Researcher: The target is the bacterial protein PvdG: MSPAVSLQLFCLPYSGASARLFRRWQPSLPGWIRLLPLELPGRGLRFGEALHTDAASLVAQLAGELQGTLDSASPYAFFGHSLGGLLAFELAHAMRRRGLEGPLALFLSGVSPPAENDVSGYRRAKADAELVAALRDYRGTPEAVLNDPSLMQMLLPVVRADFLVTGSYRYQAHGPLDAALHLFGGREDSLRSAELLGWLHEAGGDFTLDLLDGQHFFIREQQGQLLRLLRRYAGQHLLRWHKDKVRGSMRAAS

The starting minibinder is: MSDENRKPNKLIIHMPPGIPPVELEIYLPPTDGSADYDEDRRERRELVRELLRALGPIFEALES

Modelled complex:
Amino acid sequence: MSPAVSLQLFCLPYSGASARLFRRWQPSLPGWIRLLPLELPGRGLRFGEALHTDAASLVAQLAGELQGTLDSASPYAFFGHSLGGLLAFELAHAMRRRGLEGPLALFLSGVSPPAENDVSGYRRAKADAELVAALRDYRGTPEAVLNDPSLMQMLLPVVRADFLVTGSYRYQAHGPLDAALHLFGGREDSLRSAELLGWLHEAGGDFTLDLLDGQHFFIREQQGQLLRLLRRYAGQHLLRWHKDKVRGSMRAAS
Amino acid sequence: MSDENRKPNKLIIHMPPGIPPVELEIYLPPTDGSADYDEDRRERRELVRELLRALGPIFEALES
Repeated sequence: MSPAVSLQLFCLPYSGASARLFRRWQPSLPGWIRLLPLELPGRGLRFGEALHTDAASLVAQLAGELQGTLDSASPYAFFGHSLGGLLAFELAHAMRRRGLEGPLALFLSGVSPPAENDVSGYRRAKADAELVAALRDYRGTPEAVLNDPSLMQMLLPVVRADFLVTGSYRYQAHGPLDAALHLFGGREDSLRSAELLGWLHEAGGDFTLDLLDGQHFFIREQQGQLLRLLRRYAGQHLLRWHKDKVRGSMRAAS
Repeated sequence: MSDENRKPNKLIIHMPPGIPPVELEIYLPPTDGSADYDEDRRERRELVRELLRALGPIFEALES
């Protein structure tokens, strides 16, 4: 059933990325998923705004913006990869703390469980050479970009800030989320499947783990499979949400 | 609510083609603030440990 109400899918990018990377998802998503990339300050369409270097301040700003723009008549979910997954998790809790409806689901790709996430290696600002080395180790940036000084001059400040956001993160136990947690991992990623099970500490709803081929940025090479799974899970949640609304309306009318 | 009336949560781990998925029904504590936080955290740690004991060798084979 595809009701008149669409699922709002807010997508958060990984370190150094613009949310524009999610635009290539549009042809593969059905009309009942409203794709809503969340651009972070200081890049892409928000170039010129100050970059955050603190996770708490970034989450607070994004939550406030979401509160002002969220269609409260429609359900929503978050997708996030790596840093974007960590931000999505914190945003779900920030919405709950504000007394707002939580997301139906979190789609969490290539991201360590927050309680087990050792961010100590990100706490100091890194020099350009260190950032370039880190980007090479991640294998998420094409060598042609890494070898272009003009492109790197534009990219490095954003990467530096996002690494500092990661390094500033302090986990606080918030209690489990009602949202379903849909984990995606790469079989060749340094983040192992056994580590991903630690996300069960945060779960209060359904939990899935999907293992896809590829390294840390499997999200690109396995985009088709990722989106087929995401569509399936999102559809199940939207259907359940719709049935619950119908049941609630019938009881209120009595 | 009694535990007999609670619906389980689904835990599903999807494997590469040719290997059946692992599908379990698990009972997670309520999220409405009624659960004891410390006991809930202990129960989740034990759940994770049991899953790793059962699934660890499979994960190692798939990721090696």

Where do they meet?

Modeller: The binder's strand pairs with the target's strand at Phe207 and Leu209. Its helix covers target Ala194, Leu197 and Leu200 and reaches the loop around Pro176. Residues numbered up to 64 here are the binder's; higher numbers are the target's. All structures and binding effects are computed, not measured.

Researcher: Is Phe59→Ile likely to make the binder stickier?

Modeller: Phe59, on the helix, rests against target Ser193, Ala194, Leu197 and Leu211. The variant is predicted to be less sticky. It has no reliable pose, but isoleucine may be too small to fill that patch.

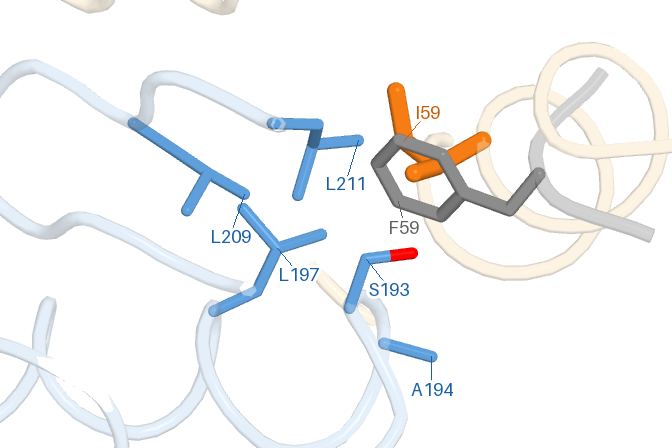
Phe59→Ile near target Ser193, Ala194, Leu197 and Leu211, with the old side chain gray, the new orange and target residues blue. Each close-up shows one of several predicted models, with close polar atoms joined by dashes; the text counts only contacts that most of the models share.

Researcher: Does Ile13→Tyr improve binding, or is it a liability?

Modeller: Ile13, on the strand, lies against target Leu209. The replacement is a large predicted liability. No dependable pose emerges; the ring probably crowds a snug hydrophobic spot.

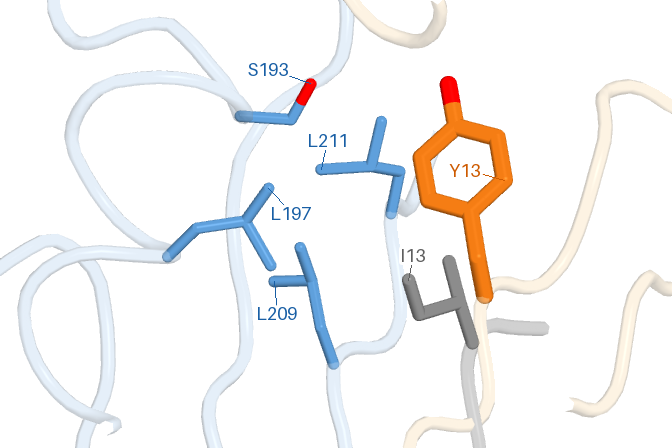
Ile13→Tyr near target Leu197, Leu209 and Leu211.

Researcher: Rate Ala61→Leu: helps, hurts, or neutral?

Modeller: Ala61, on the helix, has no lasting target contact. The prediction is neutral. Leucine finds no partner either, which probably explains it, and alanine stays.

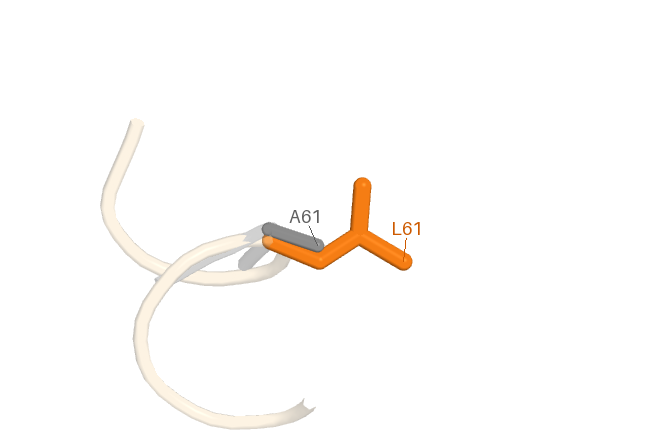
Ala61→Leu, with no target residue near enough to draw.

Researcher: Would Ile13→Trp be preferred over the best design so far?

Modeller: This again removes the isoleucine beside target Leu209. The starting design is predicted to bind far better. The variant cannot be placed reliably, but the results for both aromatics suggest limited room.

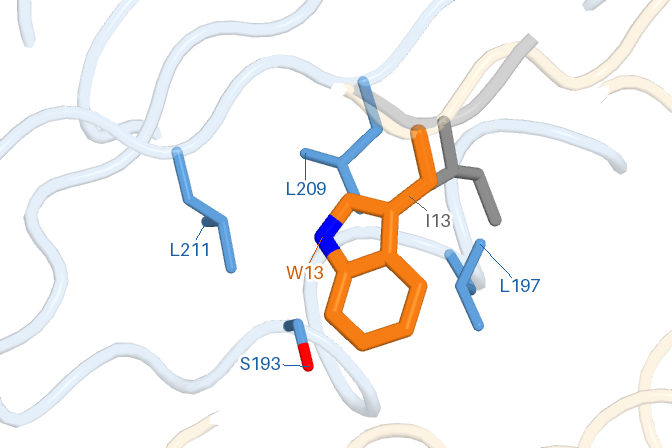
Ile13→Trp near target Leu197, Leu209 and Leu211.

Researcher: Do Asn9→Pro and Tyr37→Asp together reduce the binder's hold?

Modeller: Strand residue Asn9 touches target Gly205, while helix residue Tyr37 hydrogen-bonds to the backbone of His174 and Gly175. Yes, the predicted hold is reduced. The pose is uncertain. Proline could distort the strand, or aspartate could lose the ring's packing; this step cannot separate them.

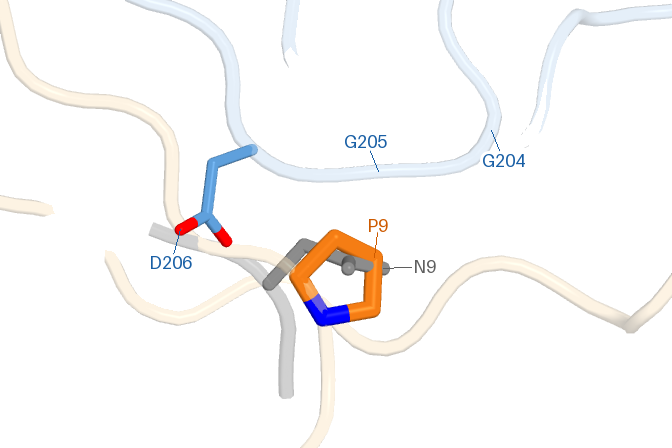
Asn9→Pro near target Gly204, Gly205 and Asp206.

Researcher: Would ordering Arg45→His give me a better binder?

Modeller: Arg45, on the helix, leans on target His201. No, an equivalent binder is expected. Histidine keeps that contact and adds a hydrogen bond, which may merely replace one with water. Arginine stays.

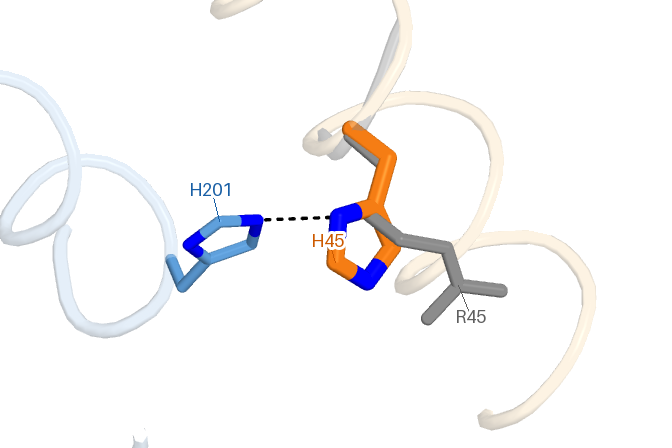
Arg45→His beside target His201.

Researcher: Are Lys10→Arg and Leu28→Gly likely to make it stickier?

Modeller: Lys10's backbone, in the strand, bonds to target Asp206 and Phe207; loop residue Leu28 touches Ala203 and Gly204. Predicted binding is about unchanged, so neither is kept. Arginine preserves the backbone bonds, and glycine only grazes Gly204. Contacts gained and lost elsewhere may cancel.

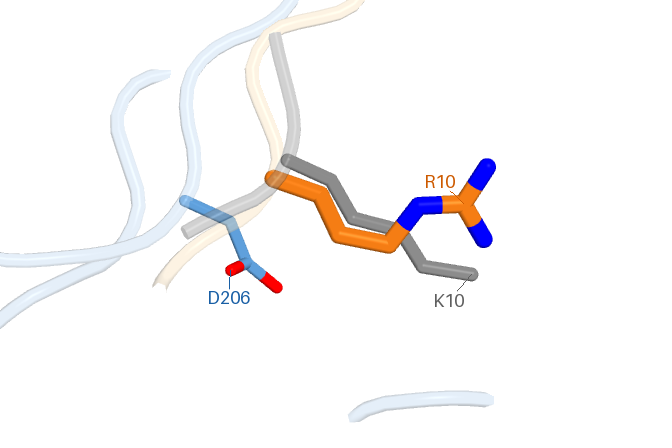
Lys10→Arg beside target Asp206.

Researcher: Does Leu28→Val with Tyr37→Phe improve binding, or is it a liability?

Modeller: Leu28 meets target Ala203 and Gly204, and Tyr37 bonds to His174 and Gly175. The pair is a predicted liability, with no trustworthy pose. Losing tyrosine's hydroxyl might matter, though valine could also be responsible.

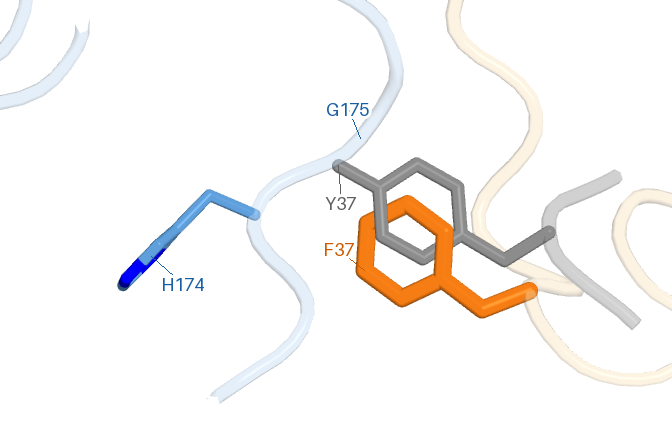
Tyr37→Phe near target His174 and Gly175.

Researcher: How would you rate Asp40→Ala with Leu62→Phe?

Modeller: Both are helical: Asp40 brushes target Pro176, and Leu62's backbone bonds to Arg187. The pair hurts predicted binding. Without a reliable pose, the cause is unclear.

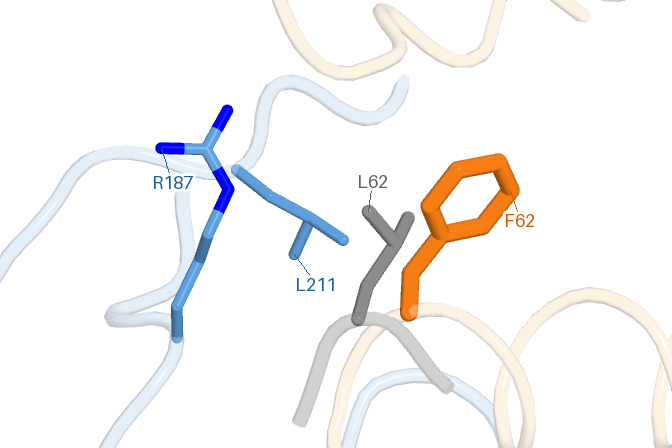
Leu62→Phe near target Arg187 and Leu211.

Researcher: Would Pro16→Ala be preferred over the best design so far, still the starting one?

Modeller: Pro16, in the loop after the strand, rests on target Arg187. Yes, the variant is predicted to bind far better, and it is carried forward. Alanine keeps that contact, and binder Met15 gains a backbone hydrogen bond to Arg187, although His14 lets go of target Tyr233. Removing proline's ring plausibly frees the backbone to settle against the target.

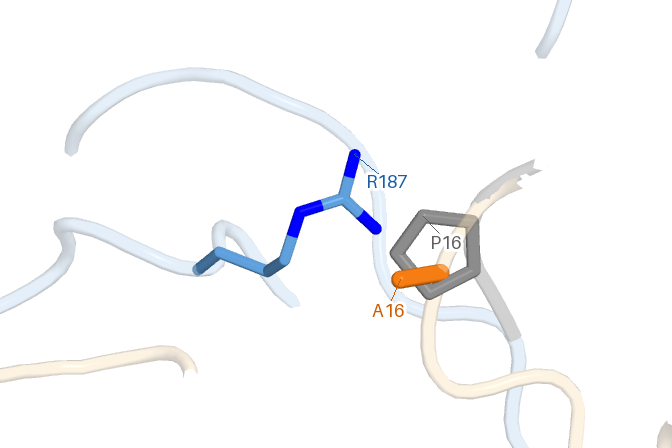
Pro16→Ala beside target Arg187.

Researcher: Does Arg41→Asn reduce the hold?

Modeller: Arg41, on the helix, only skims target Tyr171. Yes, the computed hold is greatly reduced. Asparagine sits at the fringe of Pro176 and His201, while binder Ala16 loses Arg187 and Leu28 loses Gly204. Arginine's reach or charge may help seat the binder, but its faint contact does not explain so large an effect.

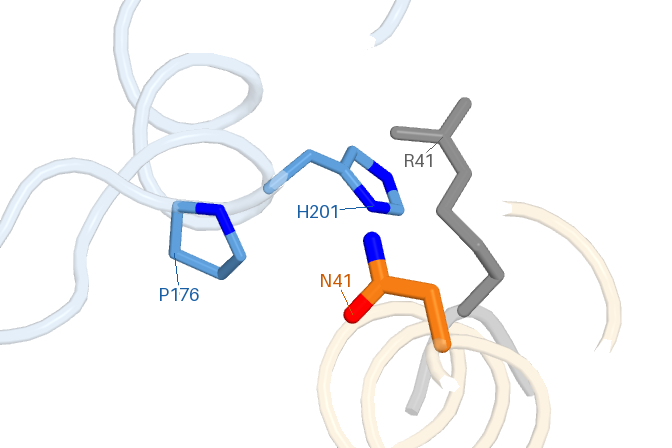
Arg41→Asn near target Pro176 and His201, with the old binder overlaid on the new pose.

Researcher: Would ordering His14→Arg with Asp40→Phe give me a better binder?

Modeller: His14, on the strand, pairs with the backbone of target Leu209 and Leu211 and hydrogen-bonds to Asp210. Asp40 hardly reaches Pro176. Yes, a better binder is predicted, and both replacements are kept. Arg14 retains the pairing, forms a salt bridge with Asp210 and bonds to Tyr233, despite the like charge of nearby Arg232. Phe40 settles against Pro176. Charge pairing, ring packing or both could be responsible.

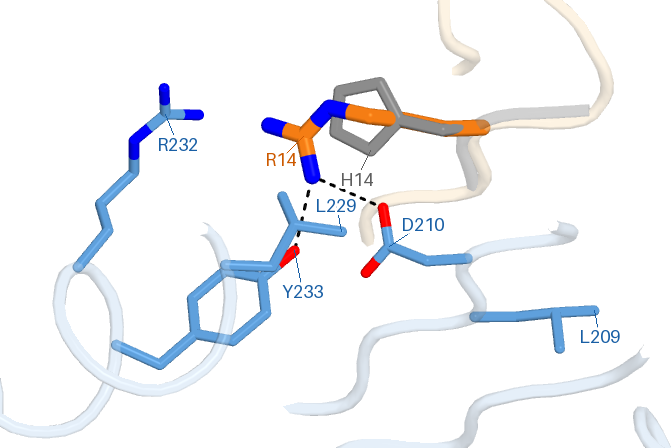
His14→Arg near target Leu209, Asp210, Arg232 and Tyr233.

Researcher: Are Lys10→Leu and Leu52→Tyr likely to make that design stickier?

Modeller: Lys10 makes backbone bonds to target Asp206 and Phe207; Leu52, on the helix, covers Ala194 and Leu197. No, it is predicted to be less sticky. Those contacts survive, Leu10 adds packing against Asp206, and Tyr52 bonds to Ala194's backbone, so the contacts do not explain the decline. Losing a positive charge beside Asp206 or burying a hydroxyl might carry a cost.

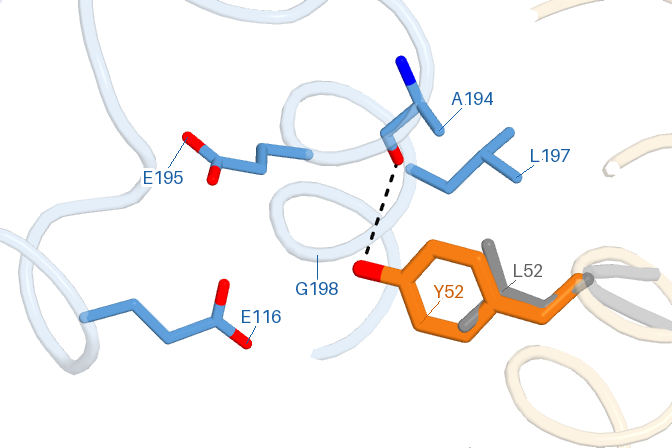
Leu52→Tyr near target Ala194, Glu195 and Leu197.

Researcher: Does Ile12→Trp with Tyr37→Gln improve binding, or is it a liability?

Modeller: Ile12 pairs with the target strand at Phe207 and Leu209 and touches Thr208. Tyr37 now lies against Ala173, Gly175 and Pro176. The pair is a large predicted liability. Tryptophan keeps the pairing and reaches Asp210, but binder Arg14 loses its bond to Tyr233, and glutamine scarcely meets the target loop. Either replacement could be at fault.

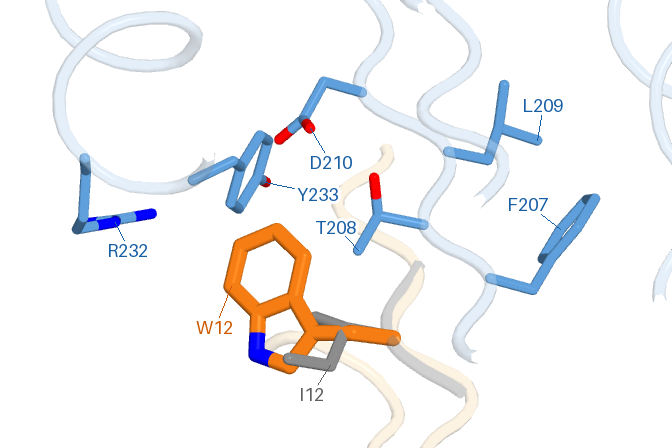
Ile12→Trp near target Phe207, Thr208, Leu209 and Asp210.

Researcher: Rate Tyr37→Arg on its own.

Modeller: This removes the same ring from target Ala173, Gly175 and Pro176. It hurts predicted binding badly. Arginine makes no lasting target contact, suggesting that this loop suits a flat ring better than a flexible, charged chain.

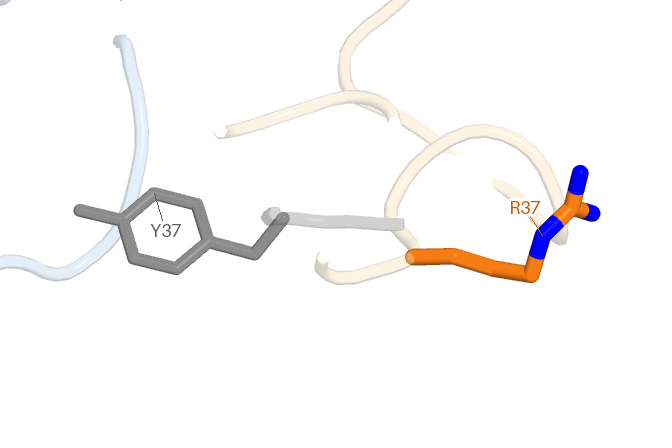
Tyr37→Arg, with the old binder overlaid on the new pose and no target residue near enough to draw.

Researcher: Would Leu28→Gly alone be preferred over the best design so far?

Modeller: Leu28 now touches target Gly204. Yes, the variant is predicted to bind better, and it is kept. Glycine only grazes Gly204, but binder Asn9 gains packing against Asp206, and Leu11 against Phe207. A more flexible loop may let the strand settle. The same replacement was neutral alongside Lys10→Arg in the starting design, so its benefit seems to depend on the surrounding sequence.

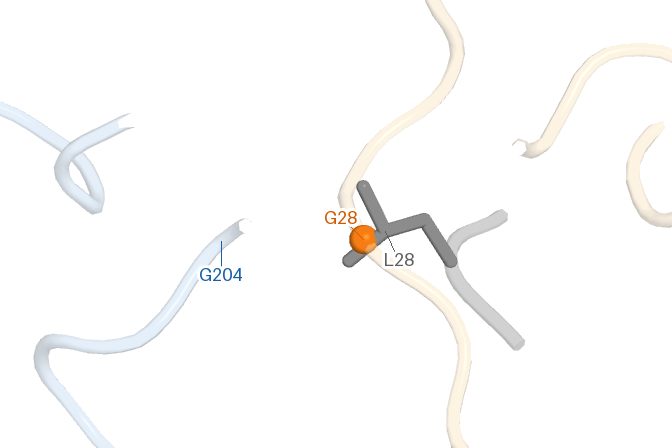
Leu28→Gly beside target Gly204.

Researcher: Which design ranks best overall?

Modeller: The one with His14→Arg, Pro16→Ala, Leu28→Gly and Asp40→Phe, predicted to bind far better than the start and with a confidently modelled interface: MSDENRKPNKLIIRMAPGIPPVELEIYGPPTDGSADYDEFRRERRELVRELLRALGPIFEALES

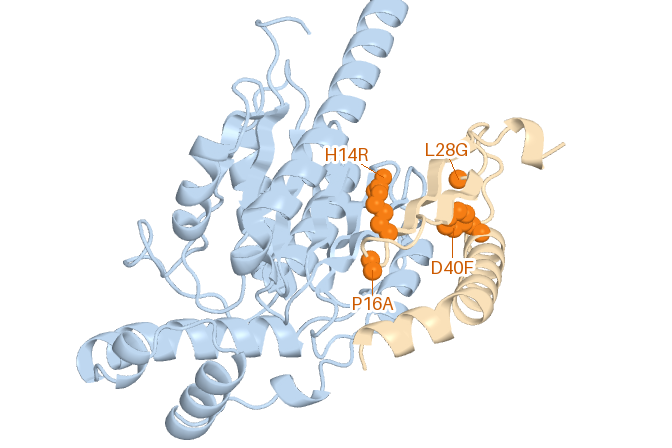
The final complex, with the target pale blue, the binder pale orange and side chains that differ from the start as orange spheres.

Researcher: What does this target want from a binder?

Modeller: The predictions favor a strand whose backbone, at binder positions 10, 12 and 14, pairs with target Phe207, Leu209 and Leu211. They prefer compact isoleucine at 13, alanine over proline at 16 and, in this sequence, glycine at 28.

On the helix, they favor hydrophobic Leu47, Val48, Leu52 and Phe59 over the patch around target Leu197 and Leu200, though only position 59 is varied alone. They also favor Tyr37 against the Pro176 loop, and the long, positive Arg41, which in the final model bonds to target Tyr171 and forms a salt bridge with Glu202. Arg14 beside Asp210 and Phe40 on Pro176 are supported as a pair.

They argue against large aromatics at 13, shrinking Phe59 to isoleucine, and giving up Tyr37 or Arg41. An extra hydrogen bond does not by itself ensure better predicted binding.